The target was an Activator of Hsp90 ATPase 1 family protein from Flavobacteriaceae, or possibly one domain of it.

Target sequence: MIPIVVKIETNASKEKIWQAITEVNQMTKWFFEKIPDFEAKVGFETSFNVKSTTRDFYHQWKVKEVMLYERISYAWNYKDIIGESLSVFEIEDVDGKSILTISCFGLESLPKNIPEFTRESCLGGWNYFANRLKEYLEK

Starting minibinder sequence: PSEEEARREFERIARKYEEEGLSEEEAKRELHDFLVENDPGALFLILVFEDPKEQVRRIREFFRRR

Predicted structure:
């Protein structure tokens, strides 16, 4: 299946981008406010609940891969919901600017009958978060 | 429904909450059902923002930026 891919171009350094996507006190400014903790360390796990009108989306993340200032990925699943996706953040320098690419793999493993898991909803969410991250980095 | 019809329905829900005493729980349910029916790409807004005042503000802004 084709992953969701969104990109941010910014003048922020790779180090600033890395800090923004791996330090919990920064992540809560552009990502989910309820993230309780985060460490860019293979095997680190965190969880938090986002309650909607229809169900609890109890997020469970596990860091899979870390290359300092270049790449971090984590598995993303939900308690009591079948399936798992992989979120991948990659930072590179291109022509004097930093490009952050966010890729989400494995959405097809999640239940088809939950509207929040449709490709349309997930793409909307990643675009929204990417734009908030760009604004955060450029303030 | 057309984009104009969807915006009218959204503003009807928002007015019910902001001016006519619709409860927070009912507002959240109506906004959820509205987005599922009319714009699933914006469903993330009601997941990210749990406060219906904030949900209304963000959805209104989202439609303006289209």

All structures and effects described here were predicted by a structural model and remain unverified by measurement.

The first candidate carried p.Val48Ile in helix 3 of the binder, where valine lay against target Phe129. The mutation was predicted to leave the binder about as sticky toward the target as before, so the starting design remained the template, the best design so far and the basis for the next candidate. Isoleucine, larger by one carbon, reached target Tyr128 as well as Phe129, without evident benefit.

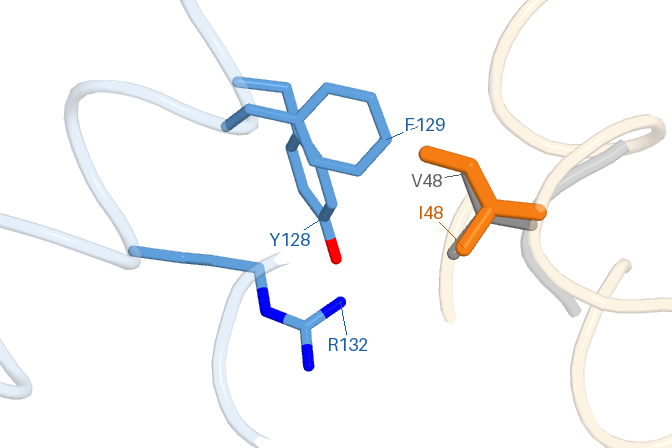
The p.Val48Ile site with target Tyr128, Phe129 and Arg132, showing the old side chain in gray, the new one in orange and target residues in blue. These views use one predicted model apiece and draw its polar contacts as dashes; the text follows the consensus of the predictions, so the two can differ.

The next candidate combined p.Ser23Asp/p.Leu43Ala/p.Leu47Phe. Binder Ser23 occupied a loop and had no lasting target contact. In helix 3, Leu43 touched target Pro115, and Leu47 touched target Val50, Phe57 and Glu116. The variant was modelled to associate far less readily than the template and was discarded. It could not be placed reliably on the target. Shrinking one leucine and enlarging the other may have spoiled the fit of the helix, although no single mutation could be blamed.

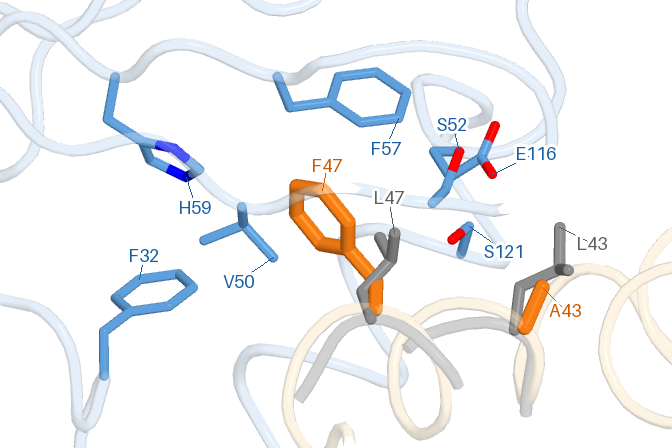
The p.Leu43Ala/p.Leu47Phe sites with target Phe32, Val50, Ser52, Phe57, His59, Glu116 and Ser121.

The mutation p.Ile46Val shortened a helix 3 residue that made no consistent contact with the target. Per the model, binding moved upward, and this candidate became the template. Valine made no consistent contact either, so the contacts did not explain the gain.

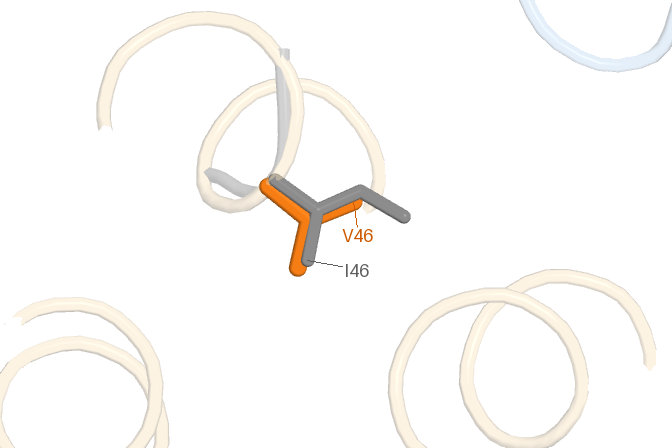
The p.Ile46Val site, with no target residue near enough to be drawn.

In the binder loop after helix 3, p.Phe49Leu replaced a ring that rested on target Tyr128. The candidate showed a predicted loss in affinity relative to the template and was set aside. Leucine only grazed the tyrosine, suggesting that a hydrophobic side chain needed the reach or flat face of phenylalanine to serve here.

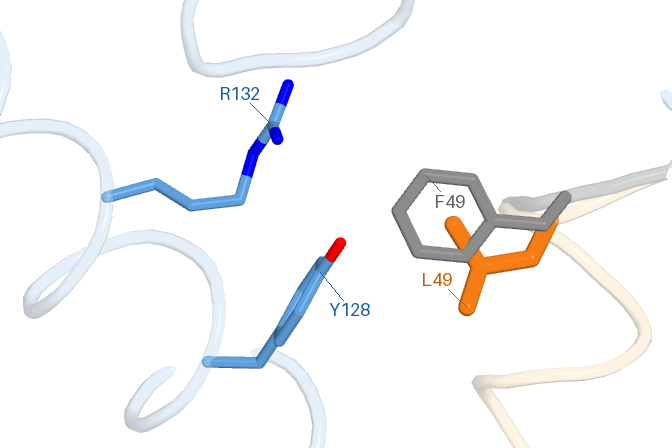
The p.Phe49Leu site with target Tyr128 and Arg132.

With p.Phe49Val, the same partner of target Tyr128 became a short, branched residue. This rendered the binder far less sticky in the model, and the template was kept. Valine had no stable target contact. Binder Val48 gained contacts with target Phe32 and Tyr128, but binder Leu47 lost target Val50, and binder Arg58 approached the similarly positive target Arg132. The penalty at position 49 thus appeared to grow as the side chain shrank.

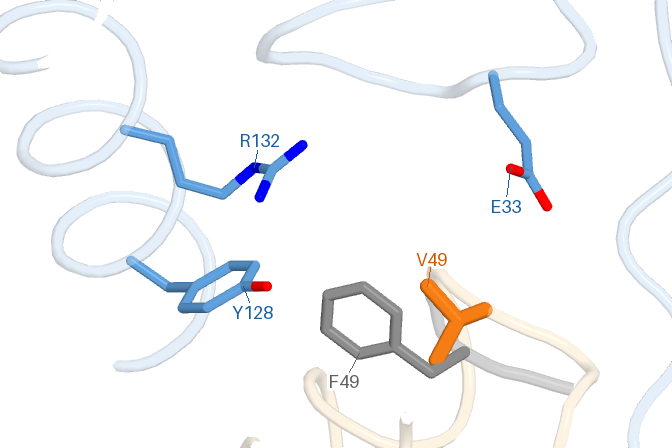
The p.Phe49Val site with target Glu33, Tyr128 and Arg132.

In helix 2, p.His32Asp replaced a histidine that, in the template, formed a hydrogen bond to target Glu116. The variant was predicted to associate far less readily and was dropped. No dependable bound arrangement emerged. Aspartate probably both removed a hydrogen bond donor and set a negative charge beside the negative glutamate.

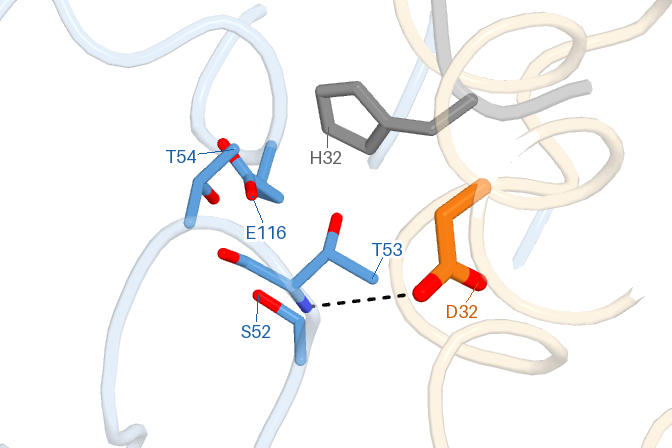
The p.His32Asp site with target Ser52, Thr53, Thr54 and Glu116.

Another helix 2 candidate carried p.Lys28Thr/p.Arg29Phe/p.His32Asp. Binder Lys28 had brushed target Thr53, binder Arg29 had hydrogen bonded to that threonine's backbone, and binder His32 had bonded to target Glu116. Computed binding moved sharply downward, leaving the template unchanged. The binder's position was again uncertain. Because p.His32Asp alone had caused a large loss, it may have sufficed here, and the other two mutations could not be judged.

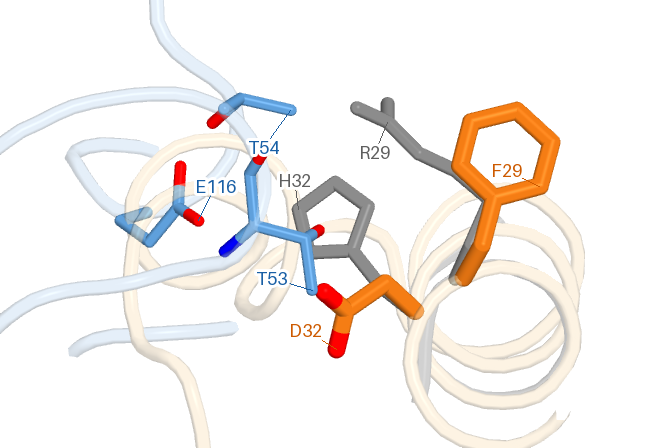
The p.Arg29Phe/p.His32Asp sites, with the variant laid onto the earlier design's pose beside target Thr53, Thr54 and Glu116.

The mutation p.Leu45Ser put a small polar residue in helix 3, where leucine lay against target Tyr128. The binder showed a loss in modelled affinity, and the mutation was not retained. Serine still touched the tyrosine. Binder Phe44, Val48 and Arg58 gained packing against target Glu116, Phe32 and Tyr128, respectively, while binder Leu47 lost target Val50. Serine probably covered the aromatic ring less well than leucine had.

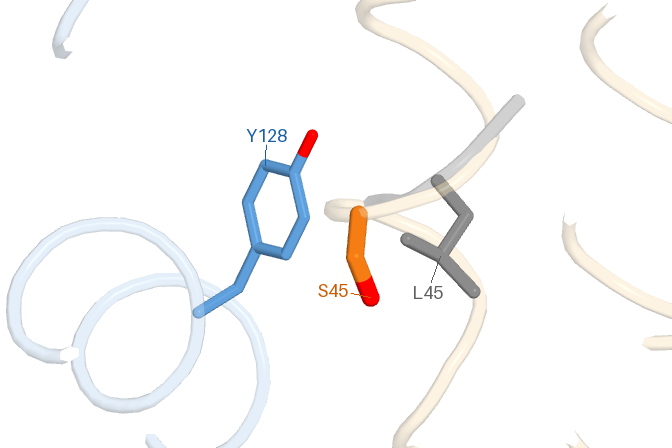
The p.Leu45Ser site with target Tyr128.

At the same position, p.Leu45Tyr exchanged the leucine beside target Tyr128 for a ring bearing a hydroxyl group. It was predicted to render the binder far less sticky and was rejected. The model found no trustworthy placement for the variant, perhaps because tyrosine was too long and rigid for the available space.

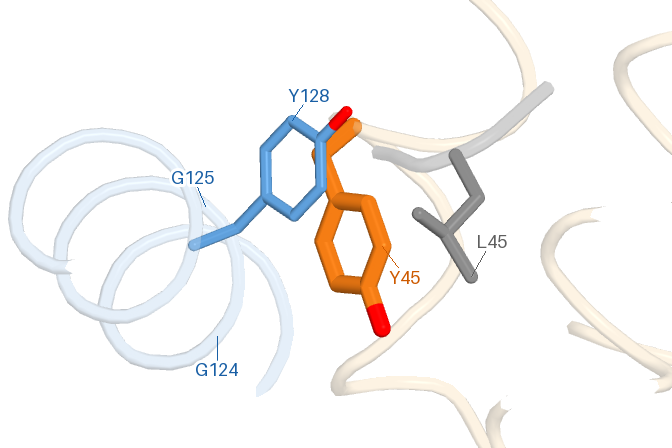
The p.Leu45Tyr site with target Gly124, Gly125 and Tyr128.

In helix 4, p.Arg58Tyr replaced an arginine that hydrogen bonded to target Tyr128. The variant was expected to associate less readily than the template, which stayed in place. The new ring packed against target Tyr128 instead of bonding to it. Hydrogen bonds appeared between binder Lys28 and the backbone of target Lys51, and between the backbone of binder Phe44 and target Ser121, while binder Val46 met target Glu116. However, binder Val36 lost target Pro115, and binder Leu47 lost target Val50. These scattered changes pointed to no single cause.

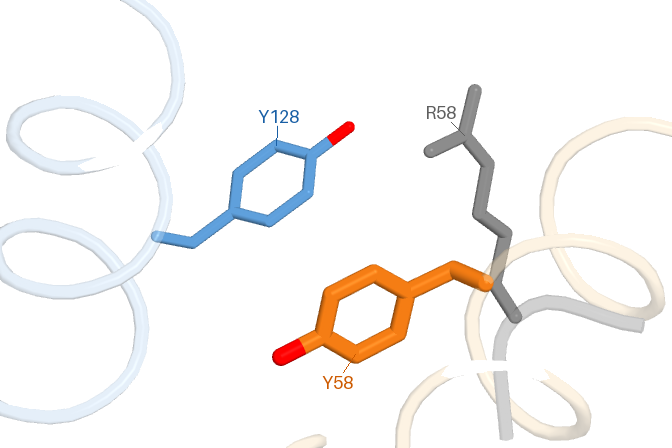
The p.Arg58Tyr site with target Tyr128.

The mutation p.Leu45Phe placed a plain aromatic ring where the helix 3 leucine met target Tyr128. Per the model, binding moved downward, and leucine was kept. Phenylalanine preserved the contact with the tyrosine. Taken with the serine and tyrosine candidates, this suggested that position 45 suited a medium-sized aliphatic side chain.

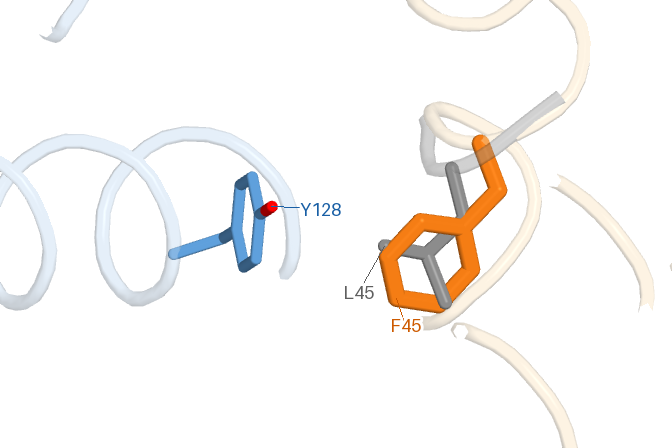
The p.Leu45Phe site with target Tyr128.

Next, p.Val48Ile was made on the template containing Val46, in which binder Val48 still touched target Phe129. The candidate showed a predicted gain in affinity and became the template. Isoleucine again contacted target Tyr128 and Phe129, while binder Arg58 lost its hydrogen bond to that tyrosine. Fuller coverage of the two rings plausibly helped. Since the same contacts had brought no gain in the starting design, the benefit appeared to depend on valine at binder position 46.

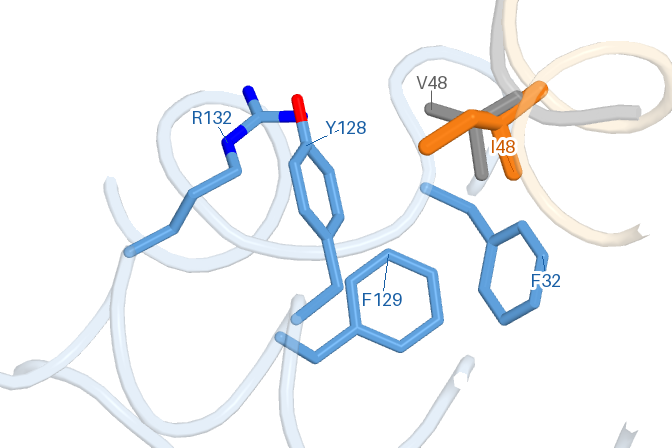
The p.Val48Ile site with target Phe32, Tyr128, Phe129 and Arg132.

The mutation p.Arg58Glu reversed the charge of the helix 4 arginine, which now only skimmed target Tyr128. It rendered the binder less sticky in the prediction, and the template stood. Glutamate hydrogen bonded to the tyrosine, and binder Arg65 formed a salt bridge with target Glu135. These seemingly favorable contacts left the loss unexplained.

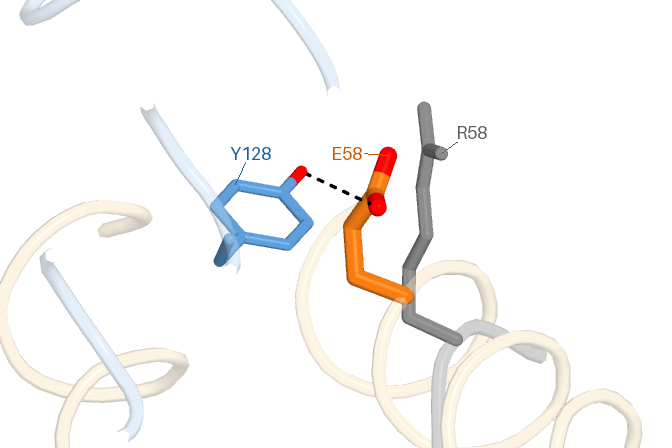
The p.Arg58Glu site with target Tyr128.

The following candidate combined p.Ala42Leu/p.Asp51Glu/p.Arg58Glu. In the binder, neither Ala42 in helix 3 nor Asp51 in the following loop had a persistent target contact, and Arg58 lightly touched target Tyr128. The variant was modelled to associate more readily, and all three mutations entered the template. Leu42 and Glu51 also lacked persistent contacts, whereas Glu58 both bonded to and packed against target Tyr128. Binder Lys28 met target Ser52, binder Val46 met target Phe57, and the backbone of binder Phe44 bonded to target Ser121. Binder Asp39 was no longer close to the like-charged target Glu120. As p.Arg58Glu alone had been unfavorable, one or both companions presumably mattered, perhaps by adjusting how the binder sat.

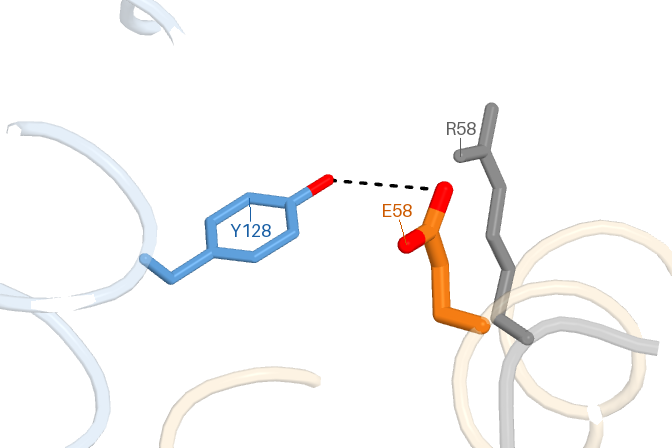
The p.Arg58Glu site in the triple mutant, with target Tyr128.

The mutation p.Glu58Asp kept the charge but shortened the helix 4 side chain that bonded to and lay against target Tyr128. Computed binding moved downward, so glutamate was retained. Aspartate kept both interactions and binder Phe62 reached the same tyrosine, but binder Val46 lost target Phe57. Holding the bond with a shorter side chain may have shifted the binder at a cost elsewhere.

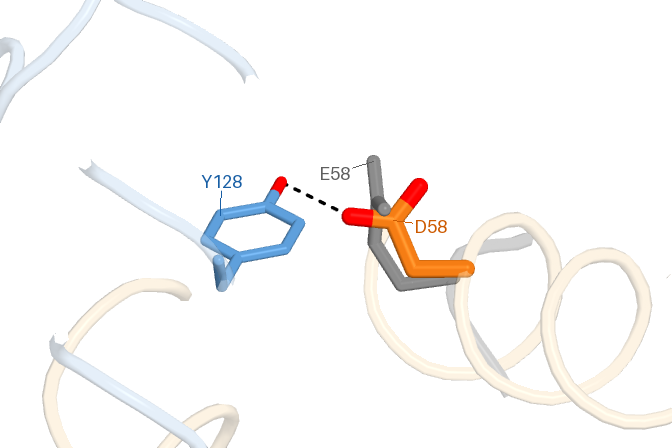
The p.Glu58Asp site with target Tyr128.

In helix 3, p.Leu43Arg introduced a positive charge where leucine rested on target Pro115 and Glu116. The candidate showed a large predicted loss in affinity and was discarded. Arginine kept only the proline contact and formed no salt bridge with the glutamate. Binder His32 switched its hydrogen bond from target Glu116 to Thr53, and binder Lys28 lost target Ser52. The long, charged side chain probably disturbed both local packing and the neighboring histidine.

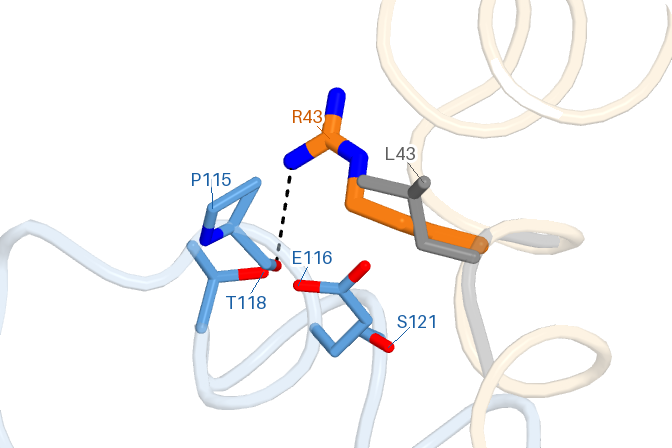
The p.Leu43Arg site with target Pro115, Glu116, Thr118 and Ser121.

The mutation p.Glu30Arg reversed a charge in helix 2 at a position without regular target contact. It was predicted to render the binder stickier and was carried forward. Arginine likewise had no regular contact, but binder Lys28 gained a hydrogen bond to the backbone of target Lys51, and binder Phe62 settled against target Tyr128. The effect was probably indirect, perhaps through the binder's overall charge or the placement of its helices.

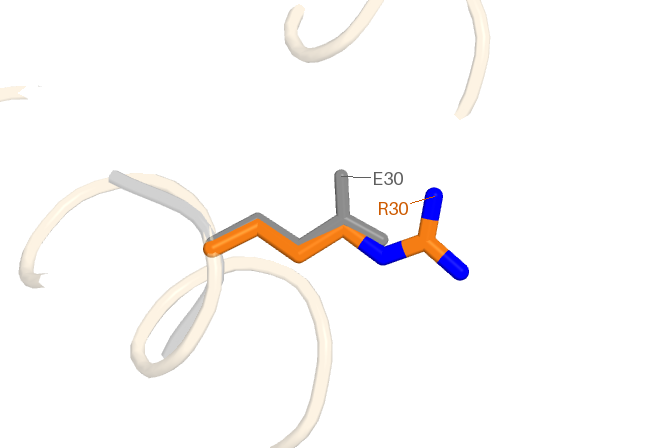
The p.Glu30Arg site, with no target residue near enough to be drawn.

This last candidate was the best overall, carrying p.Glu30Arg/p.Ala42Leu/p.Ile46Val/p.Val48Ile/p.Asp51Glu/p.Arg58Glu. It was predicted to bind far better than the starting design, and its interface was modelled with confidence.

Final sequence: PSEEEARREFERIARKYEEEGLSEEEAKRRLHDFLVENDPGLLFLVLIFEEPKEQVREIREFFRRR

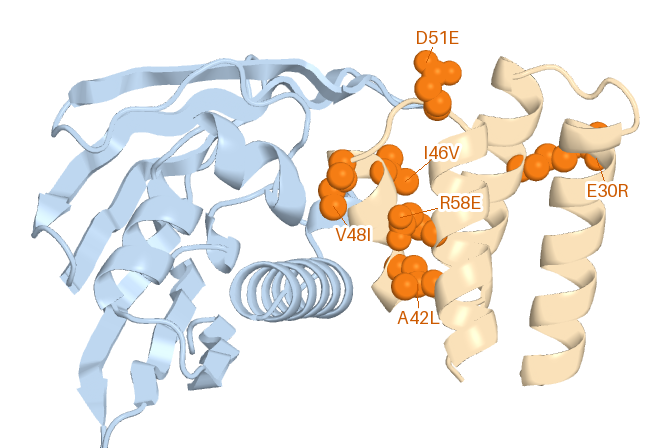
The whole final complex, with the target in pale blue, the binder in pale orange and the side chains that differ from the start as orange spheres.

The predictions favored a binder with a closely fitted hydrophobic face on helix 3. In the final design, binder Leu43 covered target Pro115 and Glu116, and binder Phe44 lay across target Gly124, Gly125 and Tyr128. Binder Leu47 met target Phe57, Glu116 and Phe117, while binder Ile48, favored in the company of Val46, engaged target Phe32, Tyr128 and Phe129.

Polar contacts surrounded this face. Binder His32 bonded to target Glu116, binder Lys28 bonded to the backbone of target Lys51, and binder Glu50 paired with target Lys34. Binder Glu58 bonded to target Tyr128, but was favored only when introduced with Leu42 and Glu51. Like Arg30, those two residues lacked lasting target contacts, so positions outside the interface also deserved attention.

The predictions disfavored aspartate at binder positions 32 and 58, arginine at 43, a small polar or aromatic replacement for Leu45, and tyrosine at 58. They also disfavored smaller aliphatic replacements for binder Phe49, although that ring was not among the final contacts. Overall, they favored side chains matched in size and shape to the target's aromatic surface, and an added hydrogen bond or salt bridge did not by itself ensure a gain.